Researcher: The target is a siderophore-interacting protein from a Chloroflexota bacterium, or possibly one domain of it. The site is a patch of strands with neighbouring loops and a little helix.

The target sequence is: MMVPEPRSLQLTVGHVHDLTPRMREISLVVPAPGQFAYLPGQDVSLGFTALDGTAVRRRYSIRRFSSERGLLDIDVVMHGDGPGMRWAQNVSEGMPIEAIAPRGKITLAEGAAWHLFAGDATAVPAAFAMMEAVPEGMPAFGFFLVDDANERQLLEANGNRRTIQWRYQSVEADPGAALAAAIGGTSLPPTAGQAYLAGEVGLVSALKAGLLLRGWTGDRIAAKAYWNRGRANAGHGEPEQKAS

The starting minibinder, 63 residues long, is: MYINVYYLSEDRVLVILFNKPPDDPRYRIVKAGVLEGDADELVEAVRELAKRLGIPITVFRPR

Structure prediction before any mutation:
Amino acid sequence: MMVPEPRSLQLTVGHVHDLTPRMREISLVVPAPGQFAYLPGQDVSLGFTALDGTAVRRRYSIRRFSSERGLLDIDVVMHGDGPGMRWAQNVSEGMPIEAIAPRGKITLAEGAAWHLFAGDATAVPAAFAMMEAVPEGMPAFGFFLVDDANERQLLEANGNRRTIQWRYQSVEADPGAALAAAIGGTSLPPTAGQAYLAGEVGLVSALKAGLLLRGWTGDRIAAKAYWNRGRANAGHGEPEQKAS
Amino acid sequence: MYINVYYLSEDRVLVILFNKPPDDPRYRIVKAGVLEGDADELVEAVRELAKRLGIPITVFRPR
């Protein structure tokens, strides 16, 4: 089935609630939800006005969509002070937001015998959406680096073949190395799997390099750098035009 | 004019008024508002008003 073309939508904020101290779920009402389709892993591009009046866009992974409820959920990492963060901090029910959706090319791969997801907090929403779509009985593994244990989330697994390991920046001297070691210390199936790496550019690069050293080929690694550490205004979510 | 109604909670609904059918890509939101009270009673009140005014209405499921 072909994926529908991205469309311009006028969305309205419905629900807002915090999943963790630093992860906010925002439900967006969709005017004609019967015309909307997406694949897990895809995102929505929201339009904002920056403080200097310029138009900016930020991408957020689609965590969930319900045609019956008319709701499209995104999970936003509450970090930094960019336009998306300011919007997410100040949203309330009824606020309008312009969107282009669905977007994104990294979706659950066909033909893989099992799936591996890894990255920082910004990777979790897409990873969870994709892990929920993995067929029952097929193994799926998650490895996520978050600030501390209060940032863990429970994935309500369908089919019992989901394992998630968390590593915490608050307790690790070298958090990226700790996450890579968690992957390396896990007994993964011997058949060919598919990996999905996302988050801060340095973390993604290190995780990819580790998989390649373990014998993964590049065609089995989907990697997406969402942000670059080192700036107070570094966004959470993929910049519209800066995909790596 | 066209109305969509969304359940936000047991006590809140979002009502959106459009100038065109919402599946027309040129639609515009004329007004949006959150109503507070028993959501099922509010939905029925909006349905009754829409019927009286001859305005098509779509109500989405609460869950």
């Amino acid at each position: 089935m072909m994926v529908p073309e991205p469309r311009s939508l006028q969305l309205t904020v419905g629900h807002v609630h915090d999943l963790t101290p630093r992860m906010r779920e925002i439900s967006l009402v969709v005017p004609a939800p019967g015309q909307f389709a997406y694949l897990p892993g895809q995102d929505v591009s929201l339009g904002f006005t920056a403080l200097d009046g310029t138009a900016v866009r930020r991408r957020y992974s689609i965590r969930r969509f319900s045609s019956e409820r008319g709701l499209l959920d995104i999970d936003v990492v509450m970090h930094g002070d960019g336009p998306g963060m300011r919007w997410a901090q100040n949203v309330s029910e009824g606020m309008p937001i312009e969107a282009i959706a669905p977007r994104g090319k990294i979706t659950l791969a066909e033909g893989a015998a099992w799936h591996l997801f890894a990255g920082d907090a910004t990777a979790v929403p897409a990873a969870f959406a994709m892990m929920e779509a993995v067929p029952e009985g097929m193994p799926a593994f998650g490895f996520f680096l978050v600030d501390d244990a209060n940032e863990r989330q429970l994935l309500e697994a369908n089919g019992n073949r989901r394992t998630i390991q968390w590593r915490y920046q608050s307790v690790e001297a070298d958090p990226g190395a700790a996450l890579a070691a968690a992957i390396g210390g896990t007994s993964l199936p011997p058949t060919a799997g598919q990996a999905y790496l996302a988050g801060e550019v340095g973390l993604v690069s290190a995780l990819k390099a580790g998989l390649l050293l373990r014998g993964w080929t590049g065609d089995r690694i989907a990697a997406k750098a969402y942000w670059n550490r080192g700036r107070a205004n570094a966004g959470h979510g993929e910049p519209e035009q800066k995909a790596s | 004019m066209y109305i969509n109604v969304y359940y936000l909670s047991e006590d809140r609904v979002l009502v959106i008024l459009f100038n065109k059918p919402p599946d027309d890509p040129r639609y515009r939101i004329v007004k949006a508002g959150v109503l507070e009270g028993d959501a099922d009673e509010l939905v029925e009140a909006v349905r009754e008003l829409a019927k009286r005014l001859g305005i098509p209405i779509t109500v989405f499921r609460p869950r």

How do the two meet?

Modeller: The structures and outcomes here all come from computational prediction, with no measurement of binding behind them. The binder's Tyr6 lies against target Val29 and Gly70 and hydrogen-bonds to the backbone of Val30. Binder Phe18, Pro22 and Tyr27 gather around target Pro31, while binder Leu8, Arg12 and Val34 meet target Glu93. Near the binder's C-terminus, Phe60 and Arg61 rest on the target loop containing Glu68. Each variant is made from, and compared with, the best design so far, which we call the template.

Researcher: What happens with valine in place of Phe18, on the binder's second strand, and glutamate in place of Phe60?

Modeller: The predicted loss is large. In the template, Phe18 covers target Pro31, and Phe60 lies across Pro33, Glu68, Arg69 and Gly70. The variant has no reliable bound position, so its contacts cannot be read. Removing two rings probably costs buried surface, and the new acid may repel target Glu68, but the two replacements cannot be judged separately.

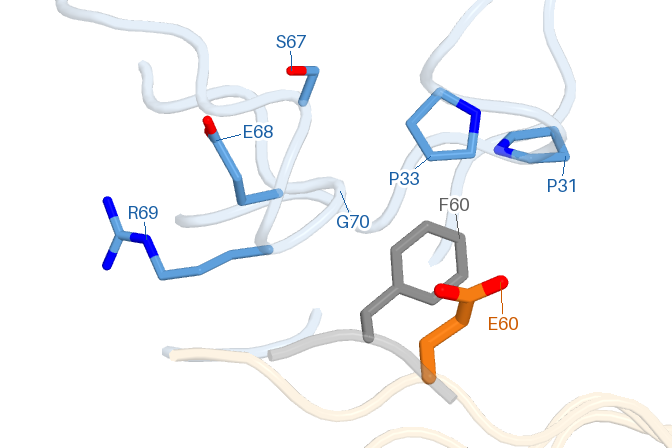
Glutamate in place of binder Phe60, with the old side chain gray, the new one orange and target residues, including Pro33, Glu68 and Arg69, blue. These views use one predicted model apiece and draw its polar contacts as dashes; the description keeps to bonds found in a majority of the models.

Researcher: And tyrosine in place of Leu8, on the first strand, with lysine in place of Arg61?

Modeller: That variant is a poorer predicted binder. Leu8 fits against target Gly14 and Glu93, and Arg61 lies against Glu68, with a hydrogen bond between their backbones. After the replacements, the binder's placement is uncertain. Lysine could in principle keep a backbone bond, so crowding by tyrosine is a plausible cause, though an unproven one.

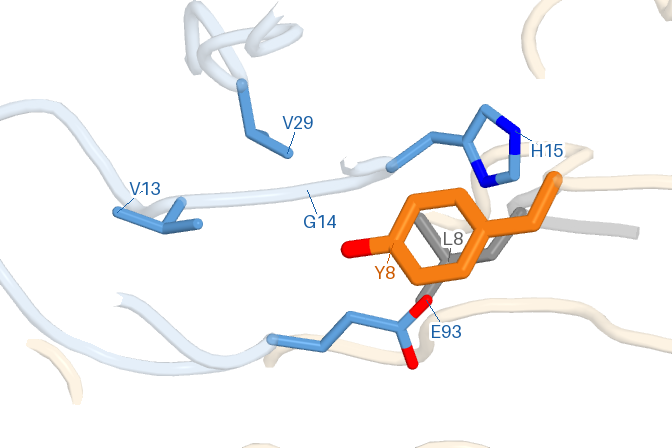
Tyrosine in place of binder Leu8, beside target Gly14, His15 and Glu93.

Researcher: What about lysine in place of Arg12 and valine in place of Ile16, both on the second strand?

Modeller: The predicted effect is positive. Lys12 keeps the salt bridge to target Glu93, though without arginine's packing against that residue. Val16, like the isoleucine, only grazes target Thr12 and Val29. Elsewhere, binder Arg61 gains a salt bridge to target Glu68. That extra charge pairing may contribute, but neither replacement can take the credit alone. Both go into the template.

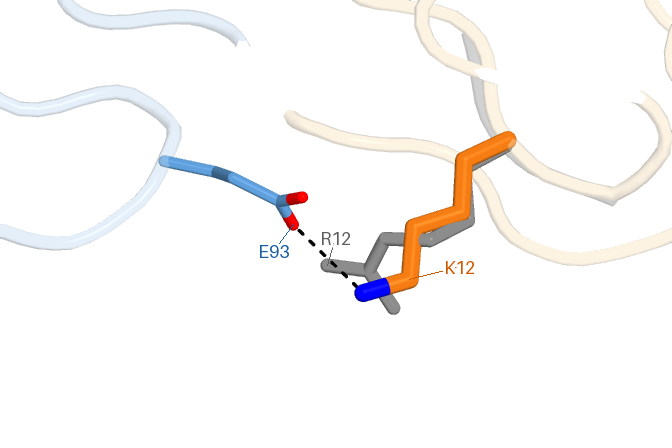
Lysine in place of binder Arg12, with target Glu93.

Researcher: What does arginine in place of Pro62, in the C-terminal loop, do?

Modeller: It gives a predicted gain, and Arg62 joins the template. The proline's backbone hydrogen-bonds to target Arg69, whereas the arginine only brushes that residue, so the contacts do not explain the result. A less constrained tail, or more positive charge in the general vicinity of target Glu68, might help.

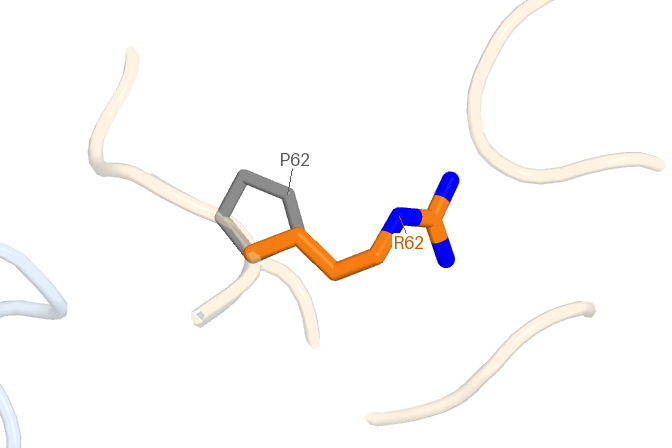
Arginine in place of binder Pro62, with no target residue near enough to be drawn.

Researcher: How does the template respond to asparagine in place of Tyr6, on the first strand, and tryptophan in place of Tyr27, in a loop?

Modeller: With a large predicted loss. Tyr6 rests on target Val29, Val30 and Gly70, and Tyr27 on Gln10 and Pro31. Each also hydrogen-bonds to the target backbone, at Val30 and Gln10 respectively. No dependable complex emerges for the variant. Asparagine may be too short to do the first tyrosine's job, and tryptophan the wrong shape for the second's.

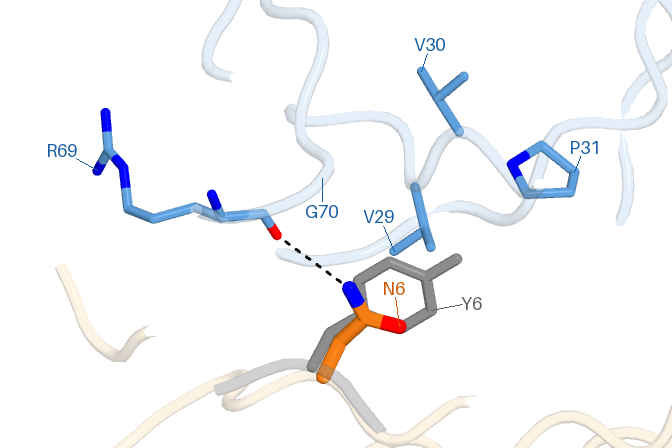
Asparagine in place of binder Tyr6, near target Val29, Val30 and Gly70.

Researcher: And valine in place of Arg62?

Modeller: This is a much poorer predicted binder. Arginine's light touch on target Arg69 goes, and valine makes no consistent contact. Binder Phe60 loses its packing on target Glu68 and Gly70, as does Arg61 on Glu68. Meanwhile, the backbones of binder Leu8 and Ile29 gain hydrogen bonds to target His15 and Gln10, respectively. The binder appears to shift, which suggests that a residue with little contact of its own can influence how its neighbours sit.

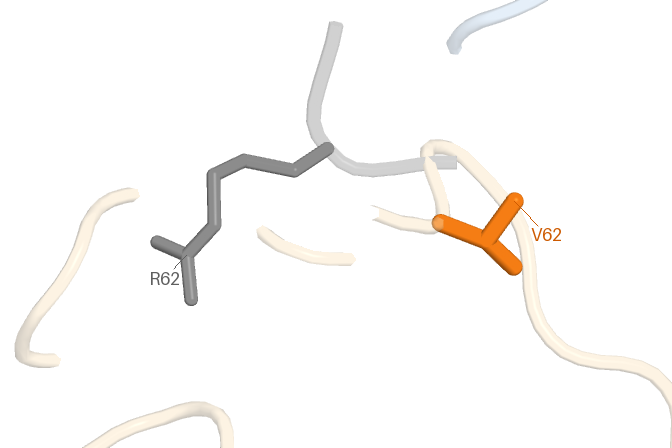
Valine in place of binder Arg62, with the old binder overlaid on the new pose and no target residue near enough to be drawn.

Researcher: What comes of phenylalanine in place of Leu14, on the second strand, with histidine in place of Phe60?

Modeller: The predicted effect is strongly negative. Leu14 sits on target Thr12 and Val29, and Phe60 spans Pro33 and the Glu68 loop, but the variant cannot be placed with confidence. A ring at position 14 may be too bulky, and histidine is smaller and more polar than the phenylalanine it replaces. Either or both could be responsible.

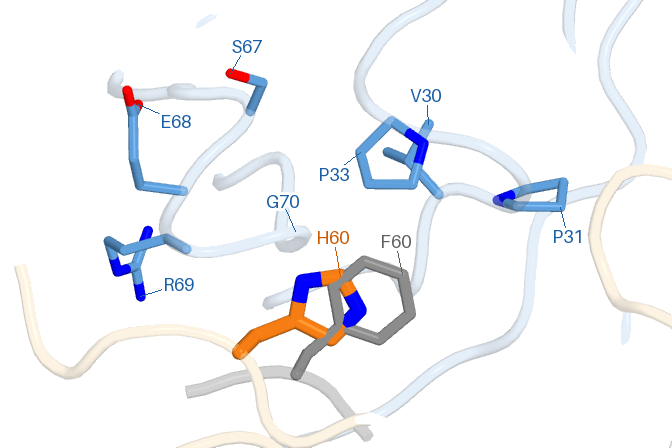
Histidine in place of binder Phe60, with target Pro33, Glu68, Arg69 and Gly70 among the residues shown.

Researcher: What about glutamine in place of Leu14, together with tryptophan in place of Tyr27?

Modeller: The pair brings a large predicted loss. The template has leucine against target Thr12 and Val29, and tyrosine against Gln10 and Pro31, while the variant finds no convincing arrangement. A polar amide may be costly to bury against Val29. Tryptophan appears in two heavy predicted losses, but never alone, so its share is unknown.

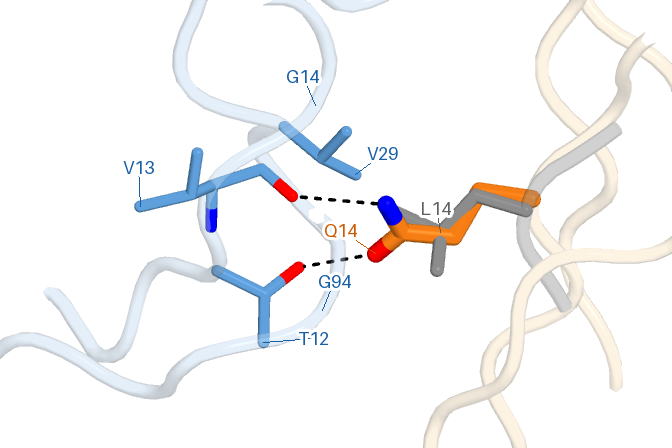
Glutamine in place of binder Leu14, near target Thr12, Gly14 and Val29.

Researcher: Suppose the variant has phenylalanine in place of Tyr6 and threonine in place of the loop residue Ile29.

Modeller: Then it is a far poorer predicted binder, with no trustworthy position on the target. Phenylalanine keeps the ring but lacks the hydroxyl that bonds to the backbone of target Val30. Threonine offers less nonpolar surface where Ile29 leans on target Gln10. The hydroxyl may well matter, but this pair does not isolate it.

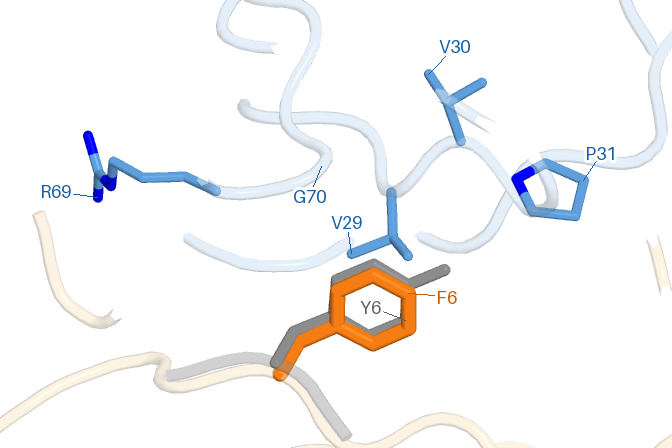
Phenylalanine in place of binder Tyr6, beside target Val29, Val30 and Gly70.

Researcher: How does glutamate in place of Val34, on the third strand, fare?

Modeller: It causes a large predicted loss by itself. Valine lies against target Glu93. Glutamate still touches that residue, but now brings two negative charges close together, so repulsion is the likely cause. A new hydrogen bond from the backbone of binder Arg62 to target Arg69 does not compensate.

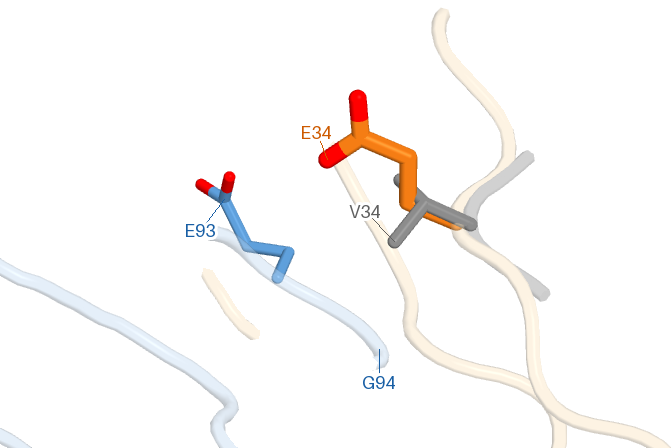
Glutamate in place of binder Val34, with target Glu93 and Gly94.

Researcher: And alanine in place of Leu8?

Modeller: Here too the predicted effect is strongly negative. Leucine reaches target Gly14 and Glu93, whereas alanine only skims Gly14 and His15. The Arg62 backbone bond appears again without rescuing the variant. Glycine has no side chain, so the binder probably has to fill the space over it. With the tyrosine variant, this hints that a medium-sized side chain suits position 8.

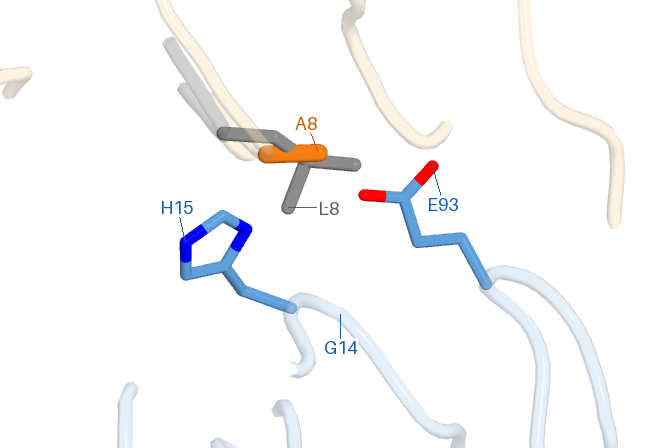
Alanine in place of binder Leu8, near target Gly14, His15 and Glu93.

Researcher: What happens with valine in place of Leu14 and arginine in place of Gly33, on the third strand?

Modeller: The variant is a better predicted binder and becomes the template. Val14 stays on target Val29 but gives up the packing on Thr12. Position 33 has no lasting target contact as either glycine or arginine. Binder Arg62 gains its backbone bond to target Arg69, and Phe60 loses its packing on Gly70. That bond also appears in losing variants, so the contacts offer no clear explanation. Valine and arginine generally suit strands better than leucine and glycine, respectively, so either might steady the binder's sheet.

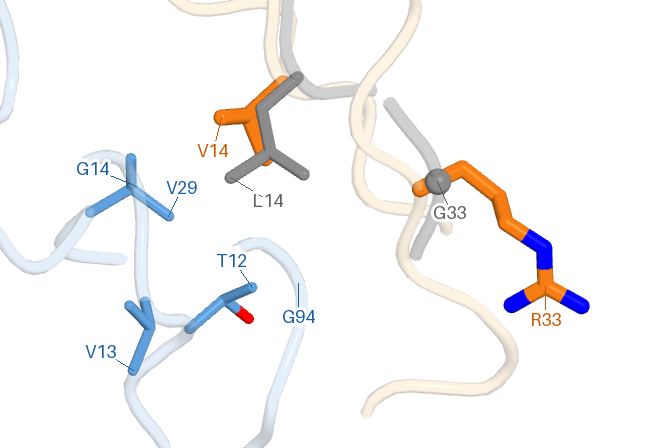
Valine in place of binder Leu14 and arginine in place of Gly33, with target Thr12, Val29 and Gly94 among the residues shown.

Researcher: What about valine in place of Tyr27 and tyrosine in place of Phe60?

Modeller: The predicted effect is roughly neutral, and the template stays. Val27 hardly reaches target Gln10, losing the hydrogen bond there and the packing on Pro31. Tyr60 meets target Pro33, Glu68 and Arg69, just as phenylalanine does. Either Tyr27's contacts are dispensable, or a benefit at position 60 offsets their loss.

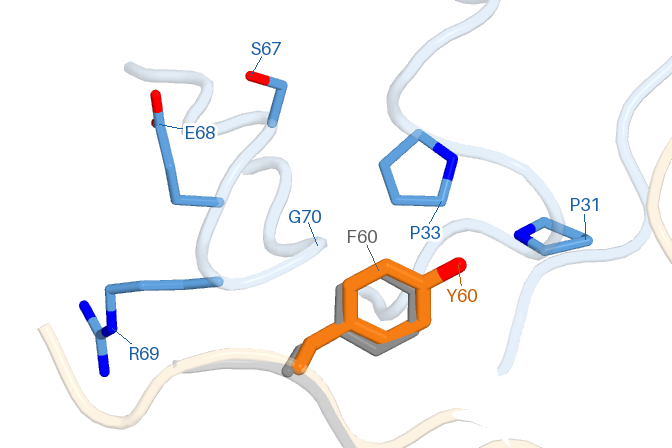
Tyrosine in place of binder Phe60, beside target Pro33, Glu68 and Arg69.

Researcher: And arginine in place of Phe60?

Modeller: That gives a large predicted loss. Arginine keeps contact with target Pro33 and hydrogen-bonds to the backbone of Ser67, but no longer lies on Glu68 and Arg69. Binder Tyr6 also leaves target Val30 and Gly70, bonding to the backbone of Pro31 instead. The ring at position 60 therefore seems to help hold the wider interface in register.

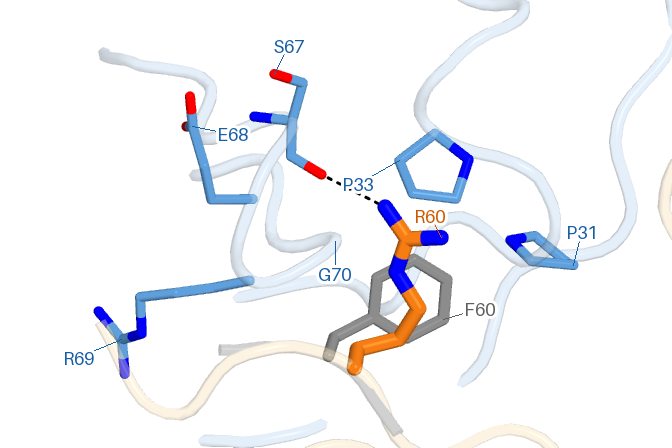
Arginine in place of binder Phe60, near target Pro33, Ser67, Glu68 and Arg69.

Researcher: What does valine in place of Phe18 do alongside leucine in place of Phe60?

Modeller: Together they make a much poorer predicted binder. The template's rings cover target Pro31 and the patch of Pro33, Glu68 and Arg69, and without them the bound position is unresolved. Both new residues are hydrophobic, so nonpolar character alone seems insufficient at one or both positions. Flat aromatic faces often stack well on proline, which may be what is missing.

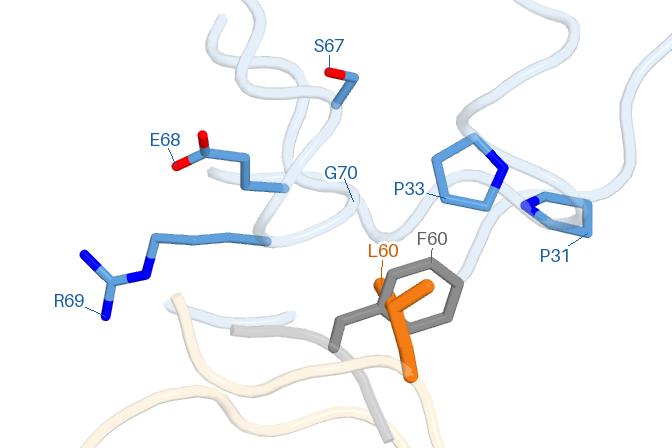
Leucine in place of binder Phe60, near target Pro31, Pro33, Glu68 and Arg69.

Researcher: Which design comes out best overall?

Modeller: The template with lysine in place of Arg12, valine in place of both Leu14 and Ile16, and arginine in place of both Gly33 and Pro62. It is a far better predicted binder than the starting design, and its interface is modelled with confidence.

Its sequence is: MYINVYYLSEDKVVVVLFNKPPDDPRYRIVKARVLEGDADELVEAVRELAKRLGIPITVFRRR

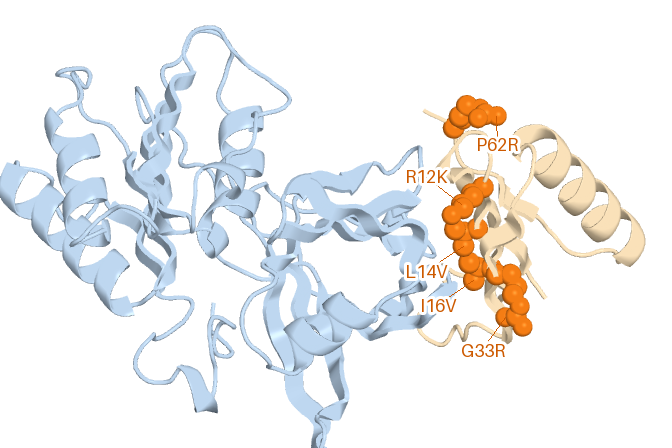
The whole final complex, with the target pale blue, the binder pale orange and the side chains that differ from the start as orange spheres.

Researcher: So what does this target want from a binder?

Modeller: The clearest lessons come from single replacements. The predictions favor phenylalanine at binder position 60, against target Pro33 and the Glu68 loop, and leucine at 8, over target Gly14. They also favor uncharged valine at 34, beside target Glu93, and arginine over proline or valine at 62.

Paired replacements give less certain support to tyrosine at binder position 6, bonding to the backbone of target Val30, and phenylalanine at 18, on Pro31. The same holds for lysine at 12, paired with target Glu93, and compact valine at 14, on Val29, along with the accompanying binder residues Val16 and Arg33. Tyrosine at 60 and valine at 27 are tolerated together.

The predictions argue against putting an acid next to target Glu93, shrinking binder position 8 to alanine, or using arginine at 60. More tentatively, they disfavor a bulky or polar residue at 14 and the loss of the aromatic rings at 6 and 18.